Reading the interface between a minibinder and FabG

Our starting design is a 67-residue minibinder that lays one strand alongside a strand of its target, the bacterial 3-oxoacyl-[acyl-carrier-protein] reductase FabG. Every structure and binding effect here is computed, and none is an experimental finding.

The target: MSDEDFDKVLSINTKGCFNCIQTVSKIMMKQRSGKIINMASIIGLIGNIGQVNYAASKGAIIAMTKAAAKELGSRNIQVNAIAPGFIQTEMTESLNDELKNQMMQAIPLKRFGHAEEVAKVTKFLASDDASYITGQTIVVDGGMVM

The starting design: MIEEFKNFNELVKALISSKGFGQLVIVDPKDDIDLEEIEKRREELAKQPNVKAFLFTKEEFEKLLKN

A model of the two together, with the target as the first chain:
Amino acid sequence: MSDEDFDKVLSINTKGCFNCIQTVSKIMMKQRSGKIINMASIIGLIGNIGQVNYAASKGAIIAMTKAAAKELGSRNIQVNAIAPGFIQTEMTESLNDELKNQMMQAIPLKRFGHAEEVAKVTKFLASDDASYITGQTIVVDGGMVM
Amino acid sequence: MIEEFKNFNELVKALISSKGFGQLVIVDPKDDIDLEEIEKRREELAKQPNVKAFLFTKEEFEKLLKN
Repeated sequence: MSDEDFDKVLSINTKGCFNCIQTVSKIMMKQRSGKIINMASIIGLIGNIGQVNYAASKGAIIAMTKAAAKELGSRNIQVNAIAPGFIQTEMTESLNDELKNQMMQAIPLKRFGHAEEVAKVTKFLASDDASYITGQTIVVDGGMVM
Repeated sequence: MIEEFKNFNELVKALISSKGFGQLVIVDPKDDIDLEEIEKRREELAKQPNVKAFLFTKEEFEKLLKN
């Protein structure tokens, strides 16, 4: 992995996250309300072979979620993240069956998740039912990471 | 509006499938001045094409959830 490849991933994921938080905080600080939900990944928590740059960038999103929550909490702004595990997508459908089976065996629920299952958690974090939750990363991965 | 979604599940599919960064933001505007500011920030977010950052008002988000 080249220095340029590493810089590109960090520029897209990490600096992008920072820029987006900075942009929307201008509105929310004035309104003294708001909810930010960042998409991280379980790879940001446990890493993965061949994904040093992706893991670093997703780990940074988790750290920025915590820092932003501390900075914005006094303005009644919540900042949380979701760390999905293996979610069924077009990309996972292209994996061979042996790799899919090996990945599923590493998941306690023994299956890939669905986008709908992530959506339900996202909806919860965006709702008033989550009013005392901030700075947290909610892992949605079928128990793969504990 | 920068991008419209058929329903919330499609929004979440876009958030989790991004190779870059996905973000959902909920704001609660109080007047037309706030609405104009929200639109300006949507335009700023759209300039980051490798980032999927979706800024919704609470009213817009609740309507999306009903679909």

The binder's G22, L24 and I26 make backbone hydrogen bonds to target M39, I37 and K35. On one side, the binder's first and third helices meet the target helix running from A115 to A126. On the other, its second helix lies along target C20, T23, V24 and I27, while its loop residue F21 reaches toward target G16, C17 and I61. Mutations are always in the binder, and each trial is made on the running best.

We begin with Q23M. This strand glutamine touches target I36 and hydrogen-bonds to target N38. Does the variant still hold onto the target as well as before? Yes, and the prediction is that it holds even better. Methionine gives up the hydrogen bond, keeps target I36 and adds target C20, while binder Q48 gains a hydrogen bond to target N19. A flexible, nonpolar side chain probably suits these greasy neighbours better than an amide. Q23M is carried forward.

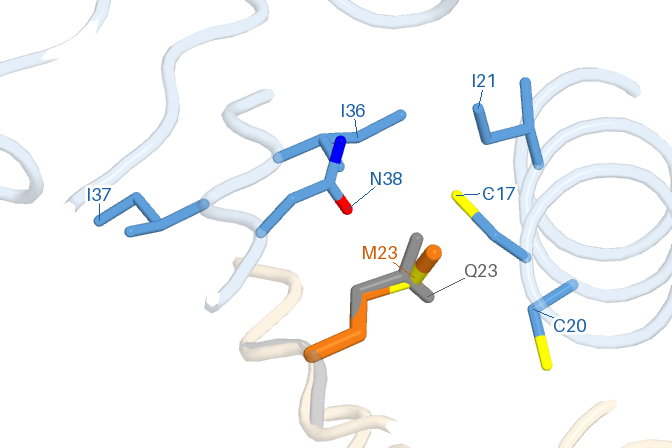
Q23M, with the old side chain in gray, the new one in orange, and target residues including C20, I36 and N38 in blue. Each close-up shows one of several predicted models, with close polar atoms joined by dashes; the text goes by what most predictions agree on, which may be fewer bonds.

Now take F8L, L15H, F21L and L45K. F8 rests on target A119, T122 and K123, L15 on target M39, F21 on target C17, N38 and I61, and L45 on target C20, T23 and V24. Does this set do anything to binding at all? Yes, it greatly weakens predicted binding, and we drop it. L8 and H15 keep their partners, but L21 and K45 lose their close contacts. Removing the ring and putting a charge on a largely nonpolar patch are plausible causes, though neither is tested alone.

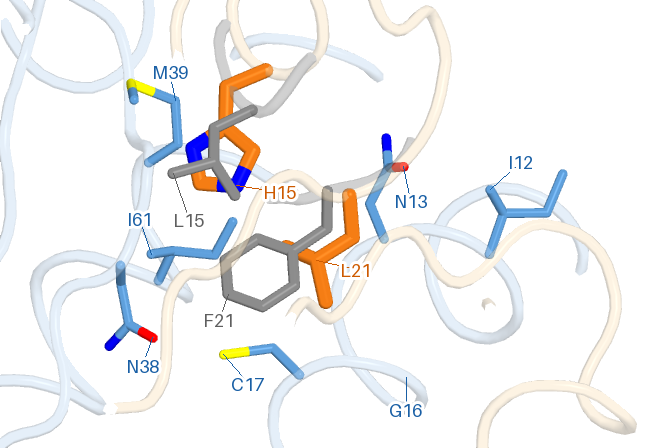
F21L and L15H, with target residues including C17, N38, M39 and I61.

Consider F8M, E37D, L45I and V51M. F8 and L45 sit as before, E37 leans on target I27, and V51 on target G16 and C20. How would you describe the impact? Most likely negligible, according to the model, so the running best stays. M8 keeps the ring's partners, D37 only grazes target I27, I45 loses target V24, and M51 loses target C20. Positions 8 and 45 stay hydrophobic, which may be why the small losses are tolerated.

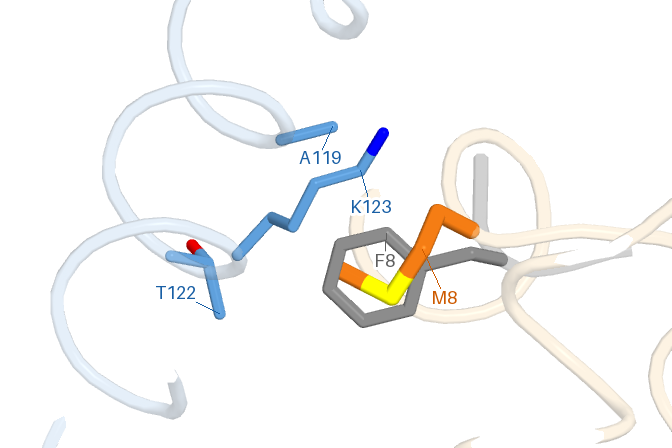
F8M beside target A119, T122 and K123.

Next come G22A, V25A, V27A and I38V. G22 pairs with the backbone of target M39, V25 touches target V24 and M28, V27 touches target M28, and I38 touches target I27. Does this variant bind more tightly than the running best? Yes, it is predicted to, and all four mutations are carried forward. A22 adds side-chain contact with target M39, A25 and A27 ease away from target M28, and V38 keeps target I27. Binder F21 gains target G16 and C20 and a backbone hydrogen bond to target N13. Smaller side chains may let the binder settle more snugly, but no single mutation can take the credit.

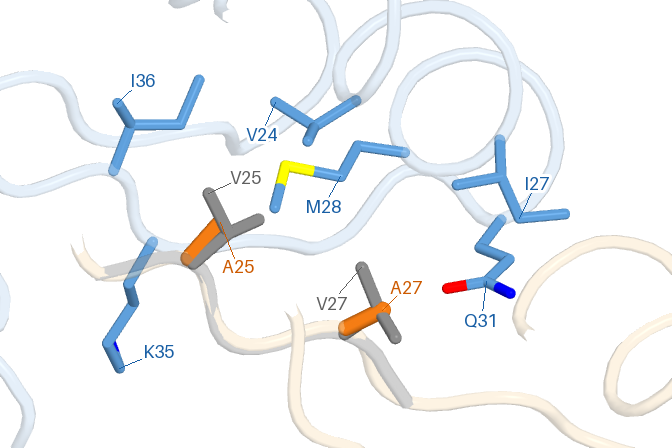
V25A and V27A, with target residues including V24, M28 and Q31.

What about L15F, I26V, D28Q and L55Q? L15 meets target M39, I26 pairs with target K35 and touches target A126, D28 makes a backbone hydrogen bond to target Q31, and L55 meets target V24. Do these make a weaker binder? Yes, a much weaker one in the prediction, and they are set aside. F15 and Q55 keep their partners, V26 no longer reaches target A126, and Q28 loses the hydrogen bond. Those losses could matter, as could an amide against the target's valine.

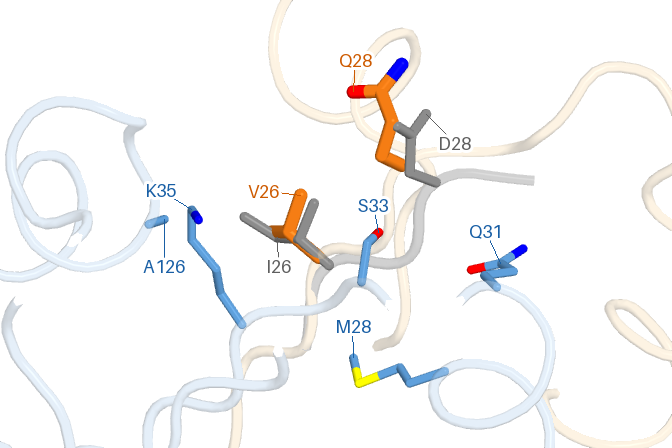
I26V and D28Q, with target residues including Q31, K35 and A126.

Try I16L, S18A, F21Y and D34E. I16 touches target A115 and V118, and F21 nestles among target N13, G16, C17, C20, N38 and I61. S18 has no lasting partner, and D34 only skims target K30 and Q31. Which binds more strongly, this variant or the running best? Neither; they look equivalent in the model, and nothing is adopted. L16 adds target P84, while Y21 gains a hydrogen bond to target N38 and loses a backbone one to target I12. A18 and E34 stay peripheral, so the interface seems largely preserved.

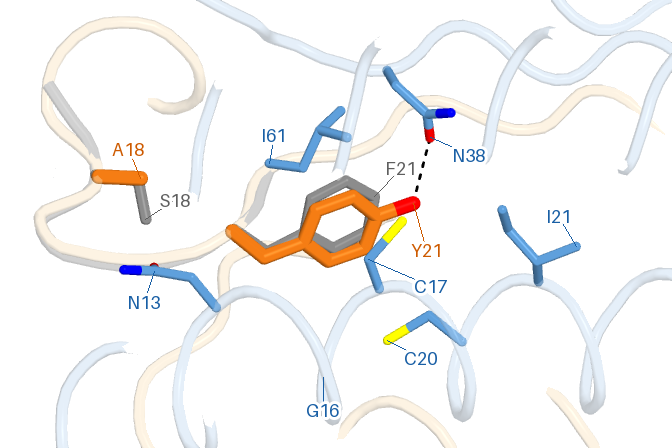
F21Y and S18A, with target residues including G16, C17, N38 and I61.

Now for N9D, I26L, R41A and V51I. N9 brushes target E116 and A119, I26 meets target K35 and A126, R41 lies across target T23, K26 and I27, and V51 brushes target I12, G16 and C20. Does the variant hold on as well as before? Yes, just as well by prediction, so the running best stands. L26 still reaches target A126, I51 settles against target G16, and A41 keeps only target I27. A like-charge pairing with target K26 disappears while another appears between D9 and target E116, so gains and losses may cancel.

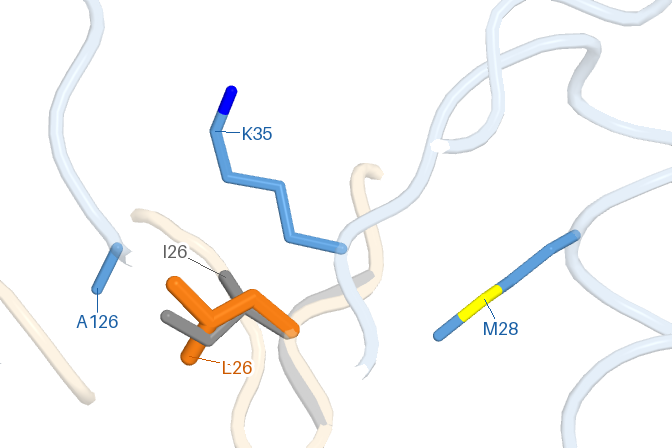
I26L beside target M28, K35 and A126.

Take G20H, M23W, I26T and D34Y. G20 sits loosely near target I12, N13 and K58, M23 touches target C20, V24 and I36, I26 reaches target A126, and D34 skims target K30 and Q31. Do they do anything to binding? Yes, computed binding falls sharply, and the set is discarded. H20 makes little contact, W23 adds target N38, and Y34 lies against target I27, K30 and Q31. T26 loses target A126, and binder A25 loses target V24. Tryptophan may crowd the strand, though the shorter, polar residue at 26 is also a suspect.

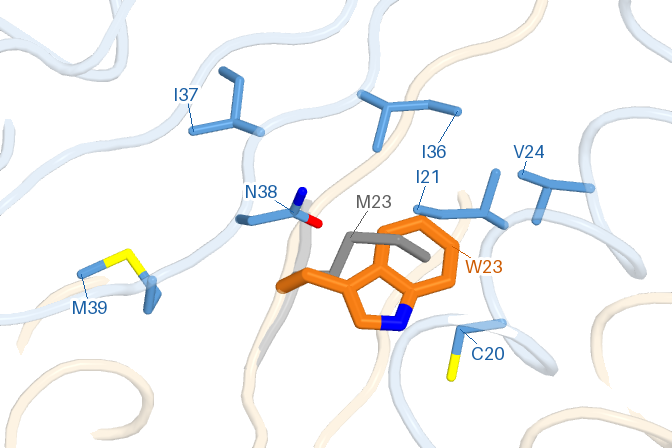
M23W, with target residues including C20, V24, I36 and N38.

Here are L24Q, I26V, V38A and L65M. L24 pairs with the backbone of target I37, I26 meets target K35 and A126, V38 touches target I27, and L65 touches target K123. What is the likely impact? Strongly negative, the model says, so we keep the running best. The backbone pairing survives and M65 keeps its partner, but V26 loses target A126 and A38 nearly loses target I27. Thinner hydrophobic contact and a polar residue at 24 could both contribute.

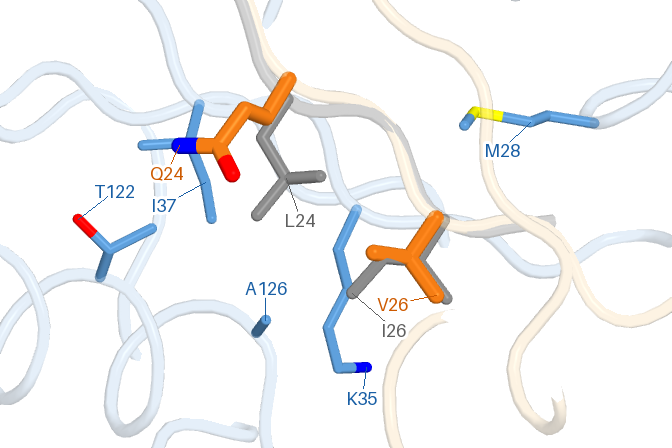
I26V and L24Q, with target residues including K35, I37 and A126.

Now F21Y comes alone, changing the ring that sits among target G16, C17, C20, N38 and I61. Does this variant bind more tightly than the running best? No, predicted binding is essentially unchanged, and phenylalanine stays. Tyrosine keeps those neighbours and again trades the backbone hydrogen bond to target I12 for a hydrogen bond to target N38. The shared ring probably does most of the work.

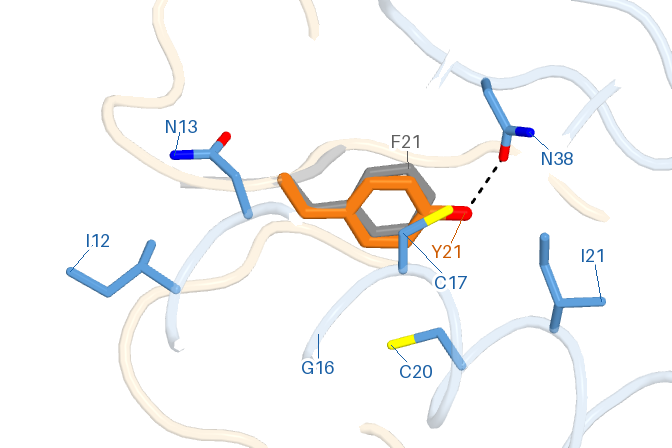
F21Y, with target residues including I12, G16, C17, C20 and N38.

We can also isolate I16L, where isoleucine touches target A115 and V118. Does it make a weaker binder? Not weaker, just equivalent in the prediction, and it is not taken up. Leucine keeps both partners and adds target P84. This spot seems content with either shape of hydrophobic side chain, and an extra contact need not bring a benefit.

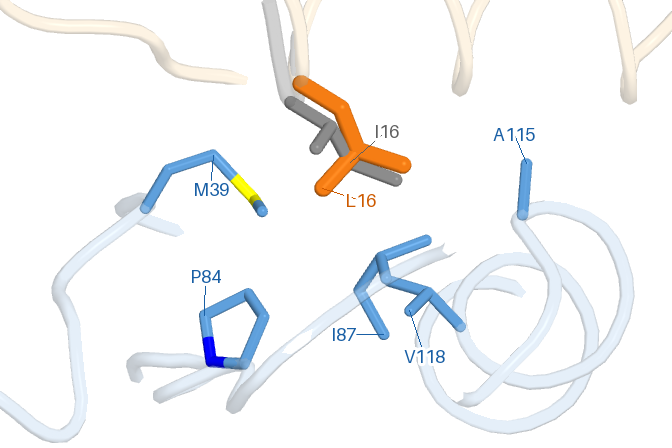
I16L, with target residues including P84, A115 and V118.

Consider N9D, G20R, L24T and D28W. N9 and G20 lie lightly near target E116 and K58, respectively, while L24 and D28 make backbone hydrogen bonds to target I37 and Q31. Which ranks higher, the variant or the running best? The running best is predicted to bind far more strongly, and it remains. D9 moves against target E116, R20 only brushes target K58, and T24 stays paired. W28 shifts its hydrogen bond to target S33 and leans on target K35 and D128, while binder I26 loses target A126. The strand's end may be displaced, though any of the four could be responsible.

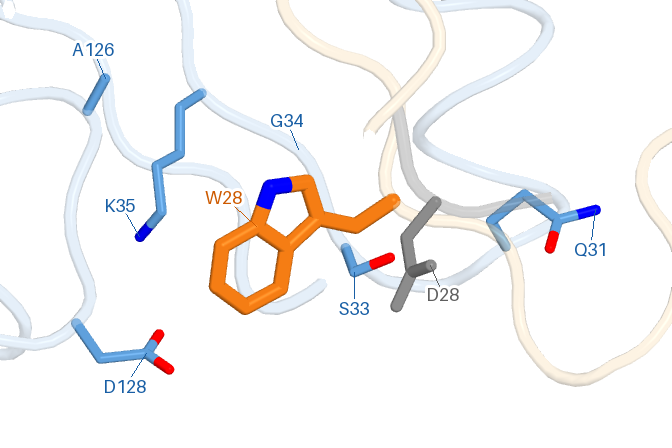
D28W, with target residues including Q31, S33, K35 and D128.

R42I changes a second-helix arginine that has no consistent contact with the target. Does the variant hold on as well as before? No, it is predicted to hold on less well, so arginine stays. I42 now touches target C20, T23 and V24, the patch that binder L45 covers in the running best. Meanwhile binder A22 loses side-chain contact with target M39, and binder D28 loses its hydrogen bond to target Q31. The new hydrophobic residue may draw the binder into a less favorable position.

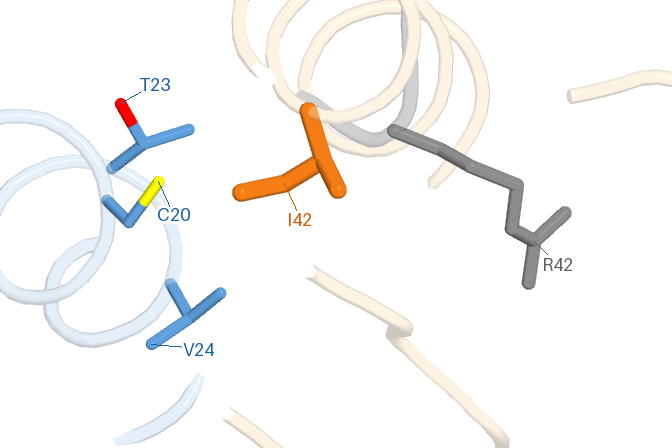
R42I near target C20, T23 and V24, with the old binder laid onto the new pose.

N9M replaces an asparagine that only grazes target E116 and A119. Does it do anything to binding? Not really; it is computed to be neutral and is left behind. Methionine lies against target A115, E116 and A119, but covering this probably exposed edge seems to earn little.

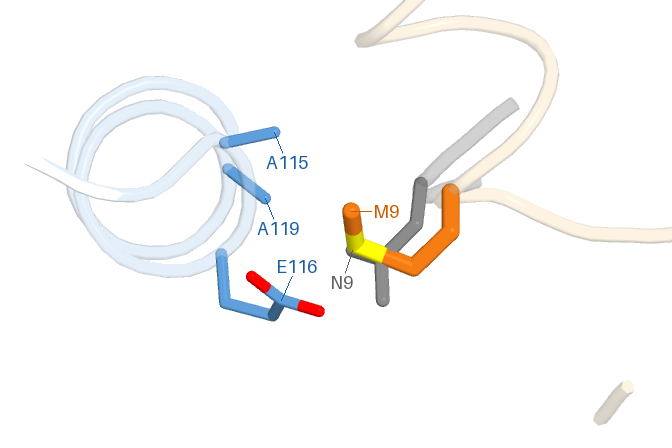
N9M beside target A115, E116 and A119.

Next are F21Y, L24V, L45A and K58Y. F21 occupies its pocket by target C17, L24 pairs with target I37, L45 covers target C20, T23 and V24, and the binder's K58 brushes target D128. How would you describe the impact? Most likely very negative, by the model's account, and none is kept. Y21 keeps most of the pocket, V24 stays paired, A45 scarcely reaches its patch, and Y58 meets target K35. Since F21Y alone is predicted to be neutral, suspicion falls on the others, particularly the two shortened leucines.

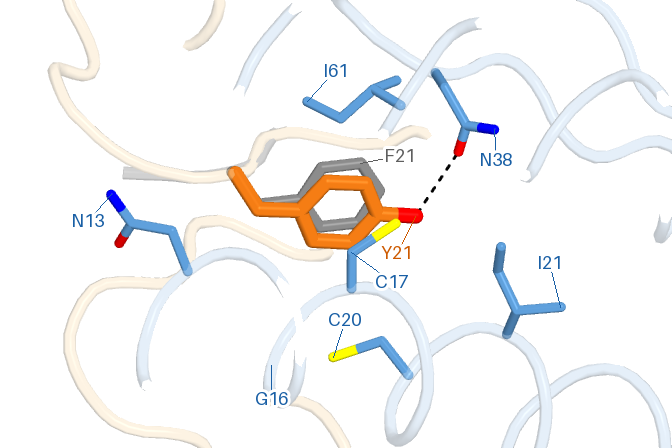
F21Y, with target residues including G16, C17, C20, N38 and I61.

Take L15M, where leucine rests against target M39. Does it bind more tightly than the running best? No, the modelled binding is much the same, so leucine remains. Methionine keeps that contact, although binder A22 loses its own side-chain contact there. A flexible hydrophobic residue of similar size appears to be an adequate substitute.

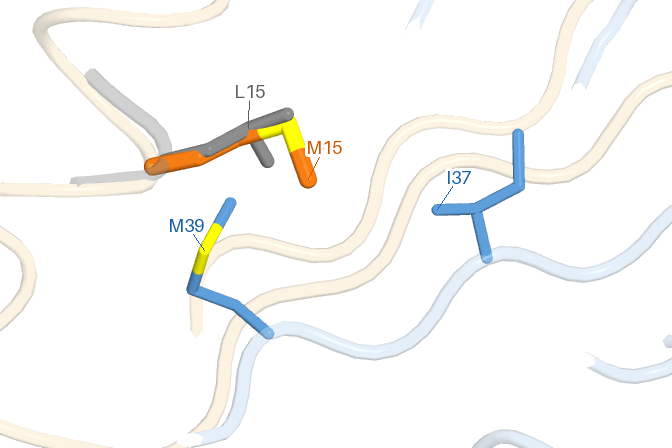
L15M beside target I37 and M39.

L24K changes the leucine whose backbone pairs with target I37. Does that make a weaker binder? Yes, a far weaker one in the prediction, and it is rejected. Lysine keeps the pairing and touches target T122, while binder F21 loses target N13 and binder D28 swaps its hydrogen bond from target Q31 to S33. The contacts alone do not explain so large a drop. Leucine probably fills a sheltered, nonpolar space, which would fit the poor showing of charged lysine here and of the sets with polar glutamine or smaller threonine and valine.

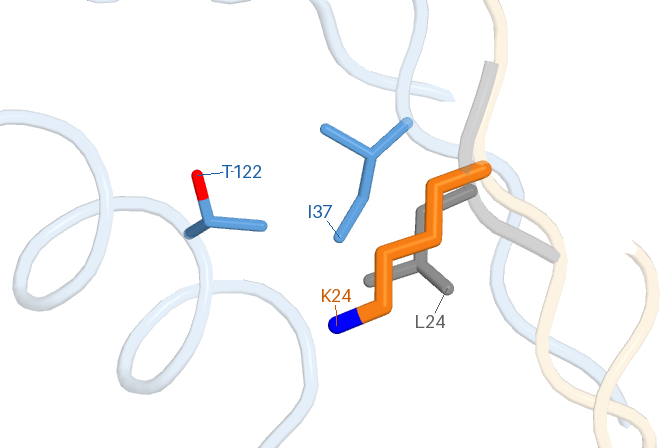
L24K beside target I37 and T122.

N9G removes the side chain that lightly touches target E116 and A119. Which binds more strongly, the variant or the running best? Neither; the predictions look equivalent, and asparagine stays. Glycine makes no persistent contact with the target. With methionine also tolerated, position 9 appears to contribute little.

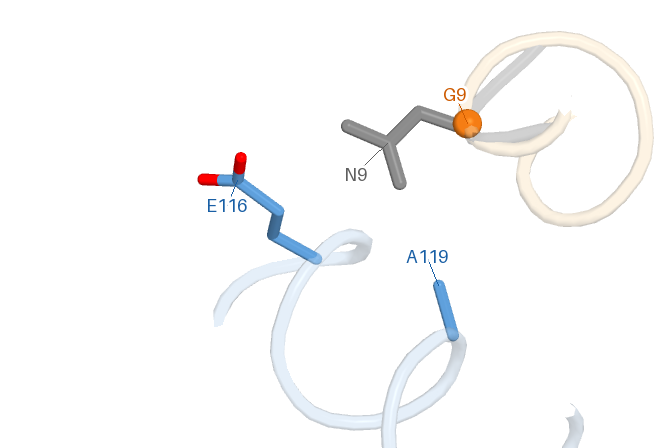
N9G near target E116 and A119.

Now consider K13V, M23Q, I26Y and R41F. K13 touches target A115, M23 touches target C20, V24 and I36, I26 meets target K35 and A126, and R41 lies across target T23, K26 and I27. Does the variant hold on as well as before? No, it is predicted to hold on far less well, and it is dropped. The model cannot place this binder with confidence, so there are no new contacts to interpret. Undoing Q23M plausibly costs something, and tyrosine may be too bulky at 26, but both are guesses.

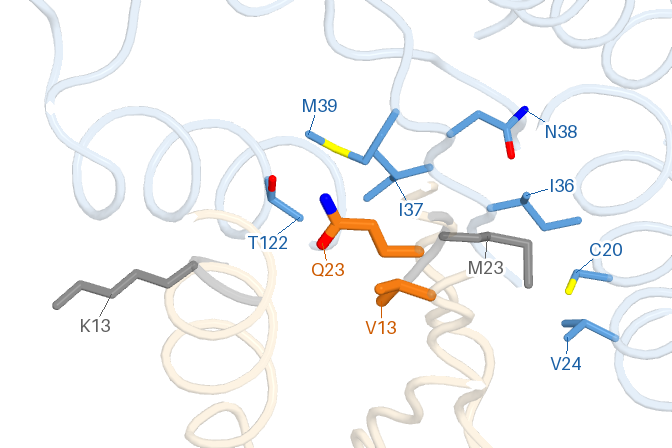
M23Q and K13V, with target residues including C20, V24, I36 and N38.

The best design overall comes from the fourth trial and carries G22A, Q23M, V25A, V27A and I38V. It is predicted to bind better than the start, and its interface is modelled with confidence.

Its sequence: MIEEFKNFNELVKALISSKGFAMLAIADPKDDIDLEEVEKRREELAKQPNVKAFLFTKEEFEKLLKN

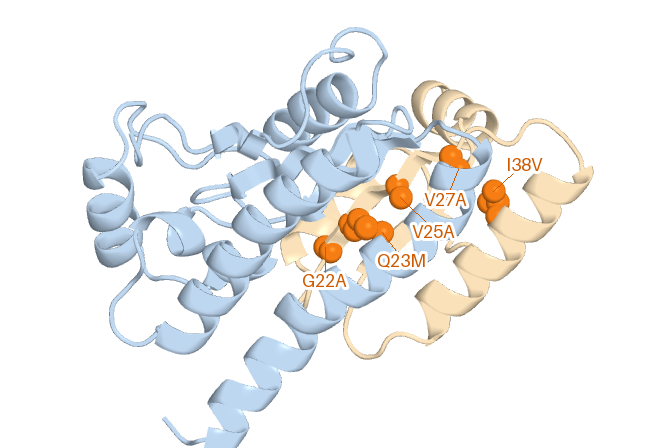
The whole final complex, with the target in pale blue, the binder in pale orange, and side chains that differ from the start as orange spheres.

So what does this target want? The predictions favor a binder strand paired with target K35, I37 and M39, with methionine at 23 against target C20, V24 and I36, and leucine at 24. At 26 they favor isoleucine or leucine, which reach target A126. Alanines at 22, 25 and 27 with valine at 38 are favored as a group. Around the strand, they favor an aromatic ring at 21, leucine or isoleucine at 45, and hydrophobic residues at 8, 15 and 16, while position 9 is forgiving.

The clearest things to avoid, by prediction, are lysine at 24 and isoleucine at 42. Polar or shortened residues at 24, 26 and 45, tryptophan at 23, and replacements for G20 or D28 also look risky, though that evidence comes from combined mutations.